Student: The target is a Roadblock/LAMTOR2 domain-containing protein from Cyprinidae: MNEAEKAIKRIQAQKGVEGVIVVNAEGIPIESNLDHQHTLHYTYNFQQLLARTQRMMKDLDPQNEATLLDVQTEKNNILISTAKDYFMIAIKNSREGL

The starting antibody Fv, numbered sequentially along each chain, is: VH: QVQLVQSGAEVKKPGASVKVSCKASGYTISKYTMNWMRQAPGQGLEWMGWISLIFRDETYADKFQGRVTFTLDTSISTAYMELSRLRSDDTAVYYCARDEIFRSENREYWGQGTLVTVSS VL: DVVMTQSPLSLPVTLGQPASISCRSSQSLLLGNIFNFLHWYLQKPGQSPQLLIYLASNRQSGVPDRFSGSGSGTDFTLKISRVEAEDVGVYYCMQFLQLPNTFGQGTKLEIK

Tutor: All structures and binding effects here are predicted by a model, and none is an experimental finding.

Student: What does light F35W + light Y54V do? Light F35 lies against target I28, P29 and L40, while light Y54 grazes target H36.

Tutor: The pair is predicted to be harmless, and the start remains our reference, the best design so far. Tryptophan keeps the same partners, suggesting that either aromatic suits this hydrophobic patch. Valine makes no lasting contact.

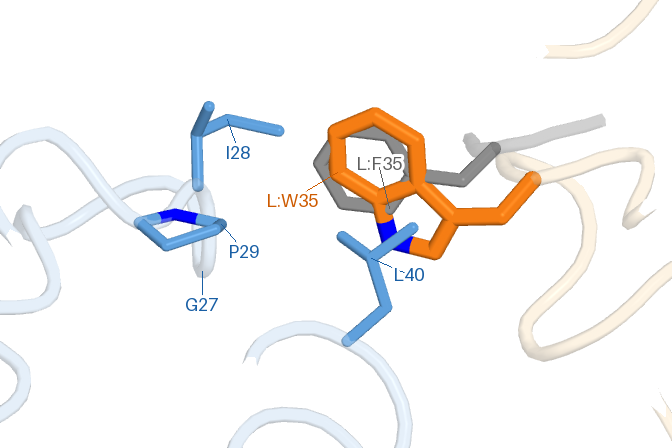
Light F35W beside target I28, P29 and L40, with the old side chain gray, the new one orange and target residues blue. Throughout, dashed lines are the polar contacts of just the one model drawn; only those that persist from model to model count as bonds in the text.

Student: And heavy W50S + heavy I54D? Heavy W50 meets target Q37 and H38, and heavy I54 meets target E18, L34 and I91.

Tutor: That is a much poorer predicted binder, with no reliable pose to inspect. Serine removes a broad ring, and aspartate would put negative charge beside target E18 and two hydrophobic residues. Either could hurt.

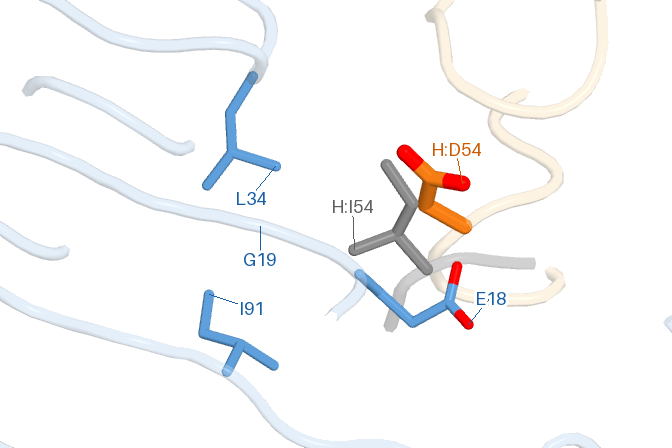
Heavy I54D with target E18, G19, L34 and I91.

Student: Next comes heavy F55L + heavy E100K. Heavy F55 sits among target L34, H38, Y42 and I91, while heavy E100 brushes target L34 and H36.

Tutor: Together they are predicted to be helpful, and both enter the reference. Leucine retains target H38, Y42 and I91, and lysine settles against target H36. Hydrogen bonds appear from heavy R56 to target N93 and from heavy D57 to target H38. Removing negative charge near target D35 may help, though neither edit is isolated.

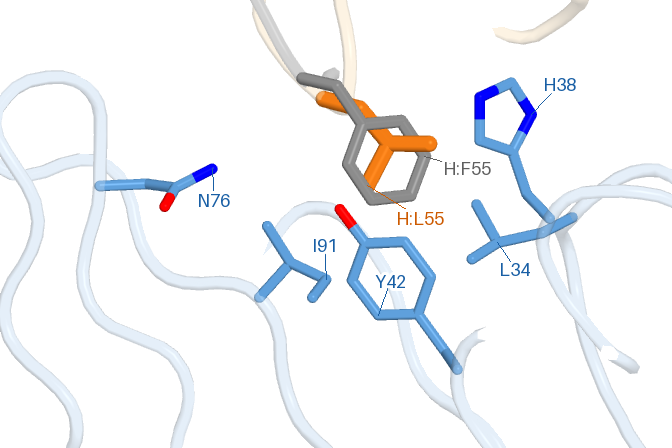
Heavy F55L among target L34, H38, Y42 and I91.

Student: What about heavy F102L + light I34T? Heavy F102, in CDR-H3, now contacts target P29, S32, H36, T39 and L40, with a backbone hydrogen bond to target L34. Light I34 touches target I28.

Tutor: This is a poorer predicted binder. Leucine lies along target P29 through S32, giving up the helix and the backbone bond, and threonine only skims target I28. Both may cover the surface less well.

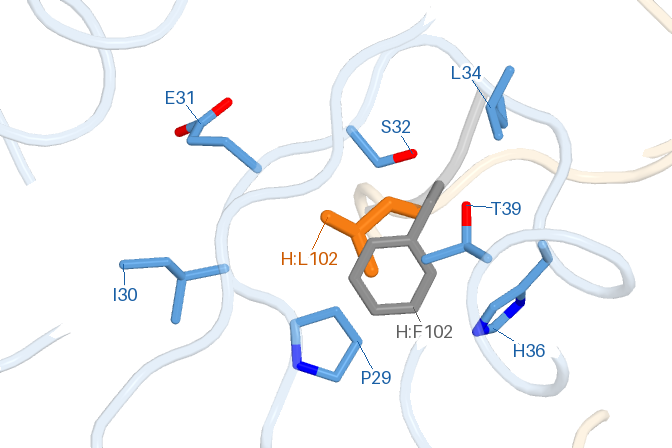
Heavy F102L near target P29, I30, S32 and H36.

Student: How does heavy R56Y + light I34L fare? Heavy R56 hydrogen-bonds to target K75 and N93 but sits near the like-charged target R95. Light I34 rests on target I28.

Tutor: Predicted binding is about level, so the reference stays. Tyrosine keeps both bonds and adds target N76, while leucine only brushes target E26 and G27. Arginine's charge appears dispensable here.

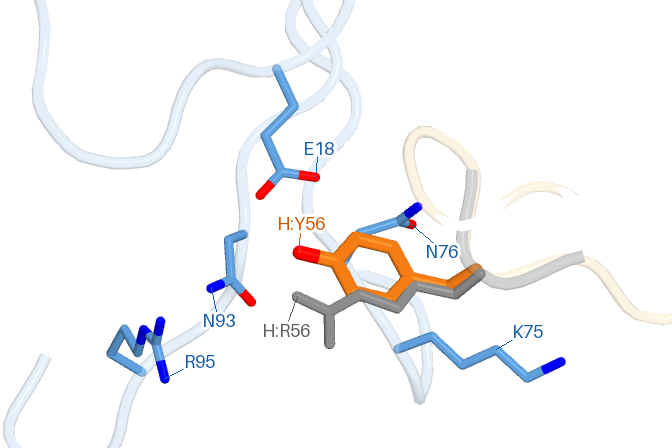
Heavy R56Y beside target K75, N76, N93 and R95.

Student: And heavy D57S + light L55Y? Heavy D57 hydrogen-bonds to target H38, and light L55 leans on target H36 and L40.

Tutor: The combination is predicted to be harmful. Tyrosine keeps leucine's partners, but serine loses the bond to target H38, and light F96 loses its backbone bond to target Q37. Those losses may explain the decline.

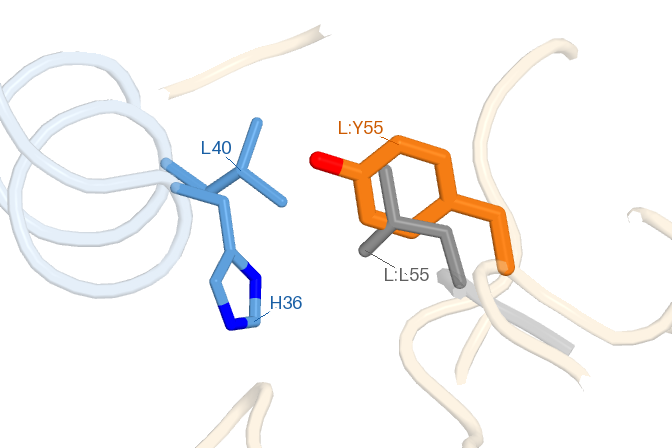
Light L55Y with target H36 and L40.

Student: What happens with heavy I101F + light L31I? Heavy I101 contacts target N33 and L34, and light L31 contacts target Y44.

Tutor: They make a poorer predicted binder. Those contacts survive and phenylalanine adds target S32, but neighboring heavy F102 loses its backbone bond to target L34. The extra bulk may nudge the loop out of place.

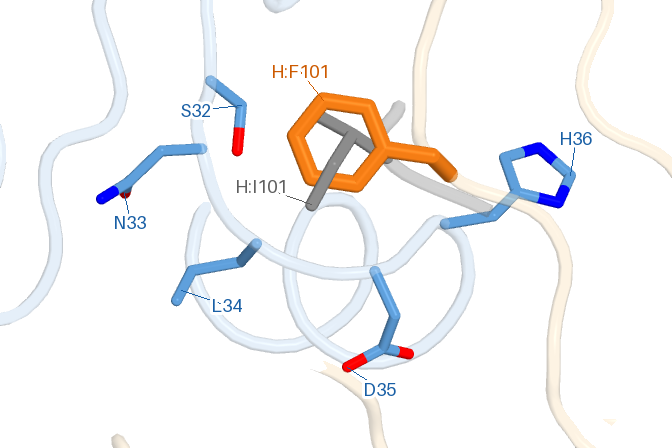
Heavy I101F alongside target S32 through H36.

Student: The next trial is heavy L53R + light F96A. Heavy L53 has no stable target contact, while light F96 presses against target Q37 and bonds to it through the backbone.

Tutor: This is a better predicted binder, and both edits join the reference. Alanine keeps the backbone bond, which needs no ring, while light L31 gains target L40 and light F37 gains target Q37. Arginine just reaches target E18. Closer seating of the light chain or charge attraction could be responsible.

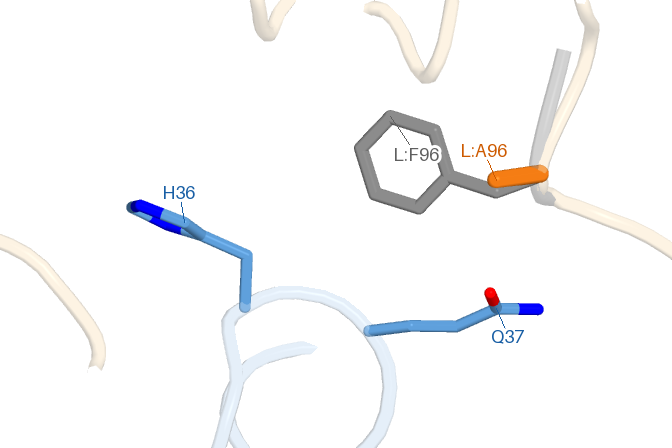
Light F96A beside target H36 and Q37.

Student: What of heavy R53K + heavy F102H? Heavy R53 grazes target E18, and heavy F102 spans target P29, S32 and the helix beginning at H36.

Tutor: They are predicted to be very harmful. Lysine holds no contact. Histidine gains hydrogen bonds to target H36 and the P29 backbone but leaves target L40. New bonds may not repay the cost of burying a more polar ring.

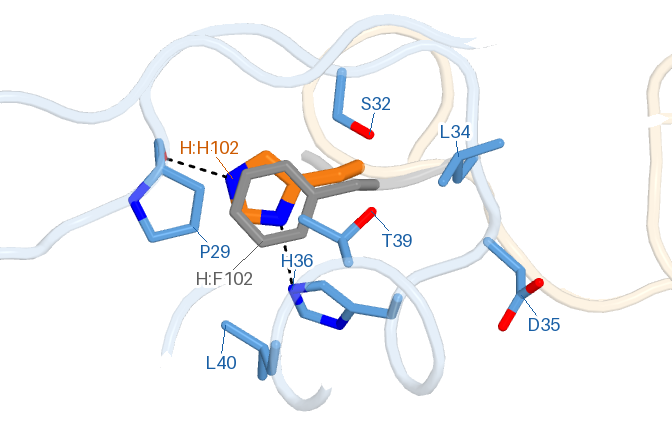
Heavy F102H among target P29, S32, H36, T39 and L40.

Student: And heavy K31T + light F35I? Heavy K31 skims target N33, and light F35 covers target P29 and L40.

Tutor: The result is a poorer predicted binder. Threonine still skims target N33, but isoleucine keeps only target L40. Reaching the proline probably takes a broad aromatic face.

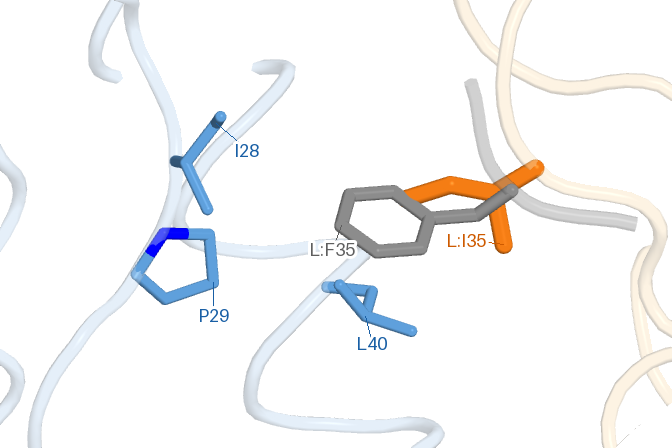
Light F35I near target I28, P29 and L40.

Student: How about heavy I101L + light F35L? Heavy I101 lies on target N33 and L34, and light F35 on target P29 and L40.

Tutor: These edits are predicted to be harmful. Heavy L101 loses target N33, and light L35 loses target P29. Both remain hydrophobic, so shape seems to matter, although their effects cannot be separated.

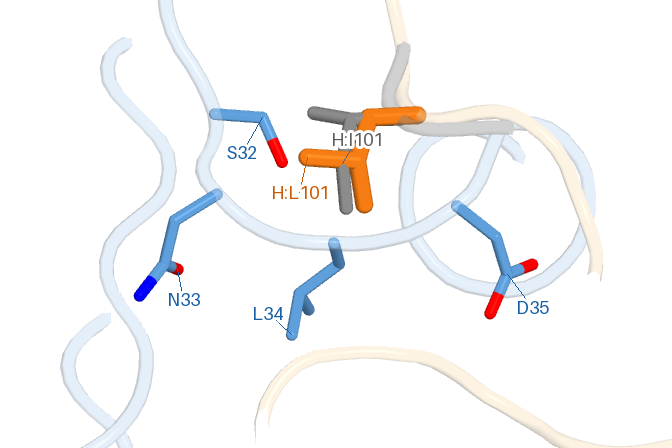
Heavy I101L alongside target S32 through D35.

Student: Next is heavy K100E + heavy F102I. Heavy K100 rests on target H36, while heavy F102 bridges target P29, S32 and the helix.

Tutor: That makes a far poorer predicted binder. Glutamate merely brushes target S32 and L34, and isoleucine scarcely reaches target I30 and E31. Neighboring CDR-H3 contacts go too. Losing the ring while restoring negative charge plausibly unseats the loop.

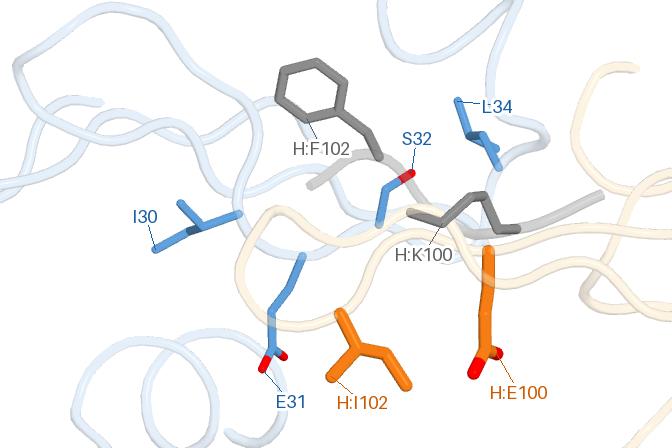
Heavy K100E + heavy F102I near target I30, E31, S32 and L34, with the old binder overlaid on the new pose.

Student: What does heavy K100E + heavy R103K do? Heavy K100 touches target H36, and heavy R103 hydrogen-bonds to the backbone of target P29.

Tutor: It is predicted to be strongly harmful. Glutamate still touches target H36, but heavy K103 loses the bond, and heavy I101, light L31 and light L55 each shed a contact. Repulsion near target D35 could contribute, as could lysine's shorter reach.

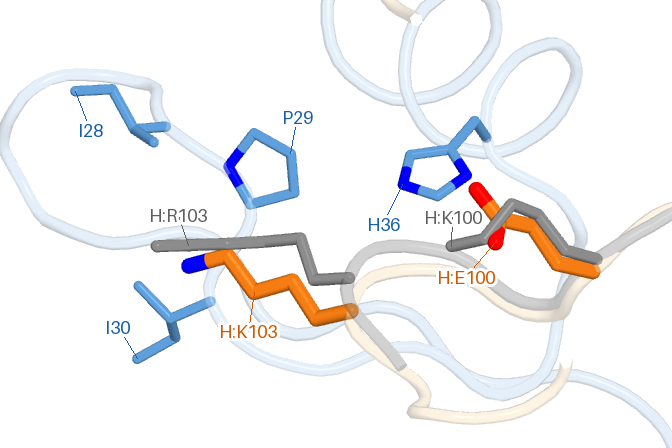
Heavy K100E + heavy R103K with target I28, P29, I30 and H36.

Student: And heavy W50S + light L31W? Heavy W50 meets target Q37 and H38, and light L31 meets target L40 and Y44.

Tutor: This pair is predicted to be harmless, leaving the reference unchanged. Serine only grazes target H38, light W31 adds target T43, and heavy R103 loses its bond, which therefore seems dispensable. The result casts suspicion on heavy I54D in the earlier pairing with heavy W50S, though the new tryptophan may compensate here.

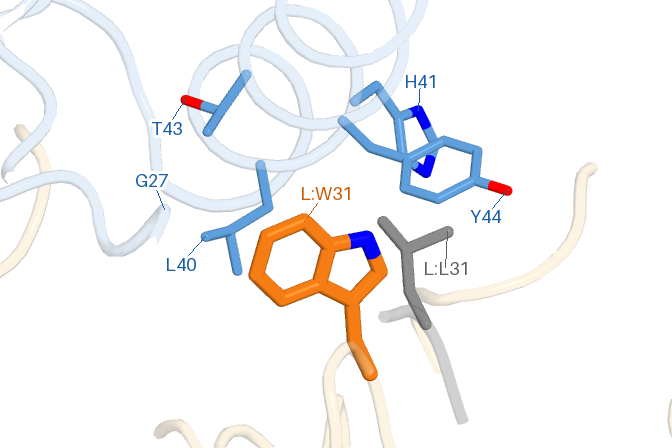
Light L31W beside target L40, H41, T43 and Y44.

Student: What about heavy F102H + light Y54H? Heavy F102 contacts target P29, S32, H36, T39 and L40, and light Y54, in the framework, now rests on target H36.

Tutor: The design is a much poorer predicted binder. Both histidines keep those partners, and heavy H102 adds a hydrogen bond to target H36, although light L55 loses that residue. Contacts alone hardly explain so large a drop. Both trials with heavy F102H fare badly, again suggesting a cost for burying polarity.

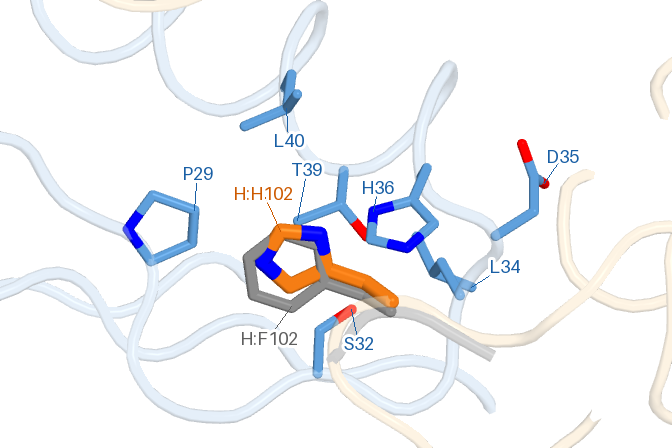
Heavy F102H with target P29, S32, L34, H36, T39 and L40.

Student: Which design is best overall?

Tutor: The reference carrying heavy L53R + heavy F55L + heavy E100K + light F96A, a far better predicted binder than the start, with a confidently modelled interface: VH: QVQLVQSGAEVKKPGASVKVSCKASGYTISKYTMNWMRQAPGQGLEWMGWISRILRDETYADKFQGRVTFTLDTSISTAYMELSRLRSDDTAVYYCARDKIFRSENREYWGQGTLVTVSS VL: DVVMTQSPLSLPVTLGQPASISCRSSQSLLLGNIFNFLHWYLQKPGQSPQLLIYLASNRQSGVPDRFSGSGSGTDFTLKISRVEAEDVGVYYCMQALQLPNTFGQGTKLEIK

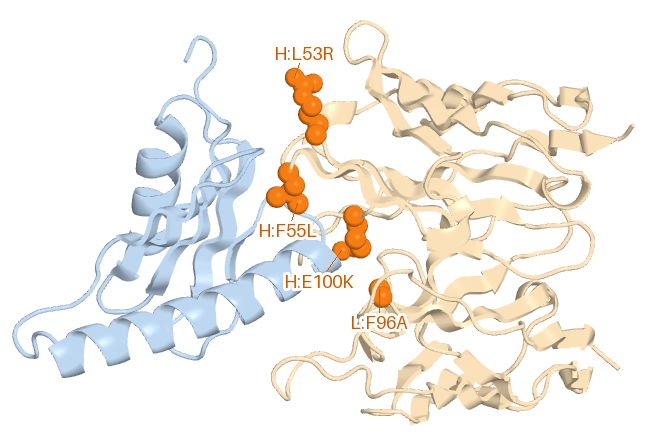
The final complex, with the target pale blue, the binder pale orange and side chains that differ from the start as orange spheres.

Student: So what does this target want from a binder?

Tutor: Since the edits come in pairs, single-position preferences are inferences. The predictions favor phenylalanine at heavy 102, between target P29 and the helix, and an aromatic at light 35, across target P29 and L40. They also favor isoleucine at heavy 101, lysine at heavy 100 against target H36, and aliphatic residues at heavy 54 and 55 around target L34, Y42 and I91.

Hydrogen bonds complete the modelled interface: heavy T33 to target D35, heavy D57 to target H38, heavy 56, as arginine or tyrosine, to target K75 and N93, and CDR-L3 to target Q37 and H41. Light 96 bonds through its backbone and does well as alanine, paired with arginine at heavy 53.

The predictions disfavor histidine or aliphatic residues at heavy 102, aliphatic residues at light 35, and probably negative charge at heavy 54 or 100.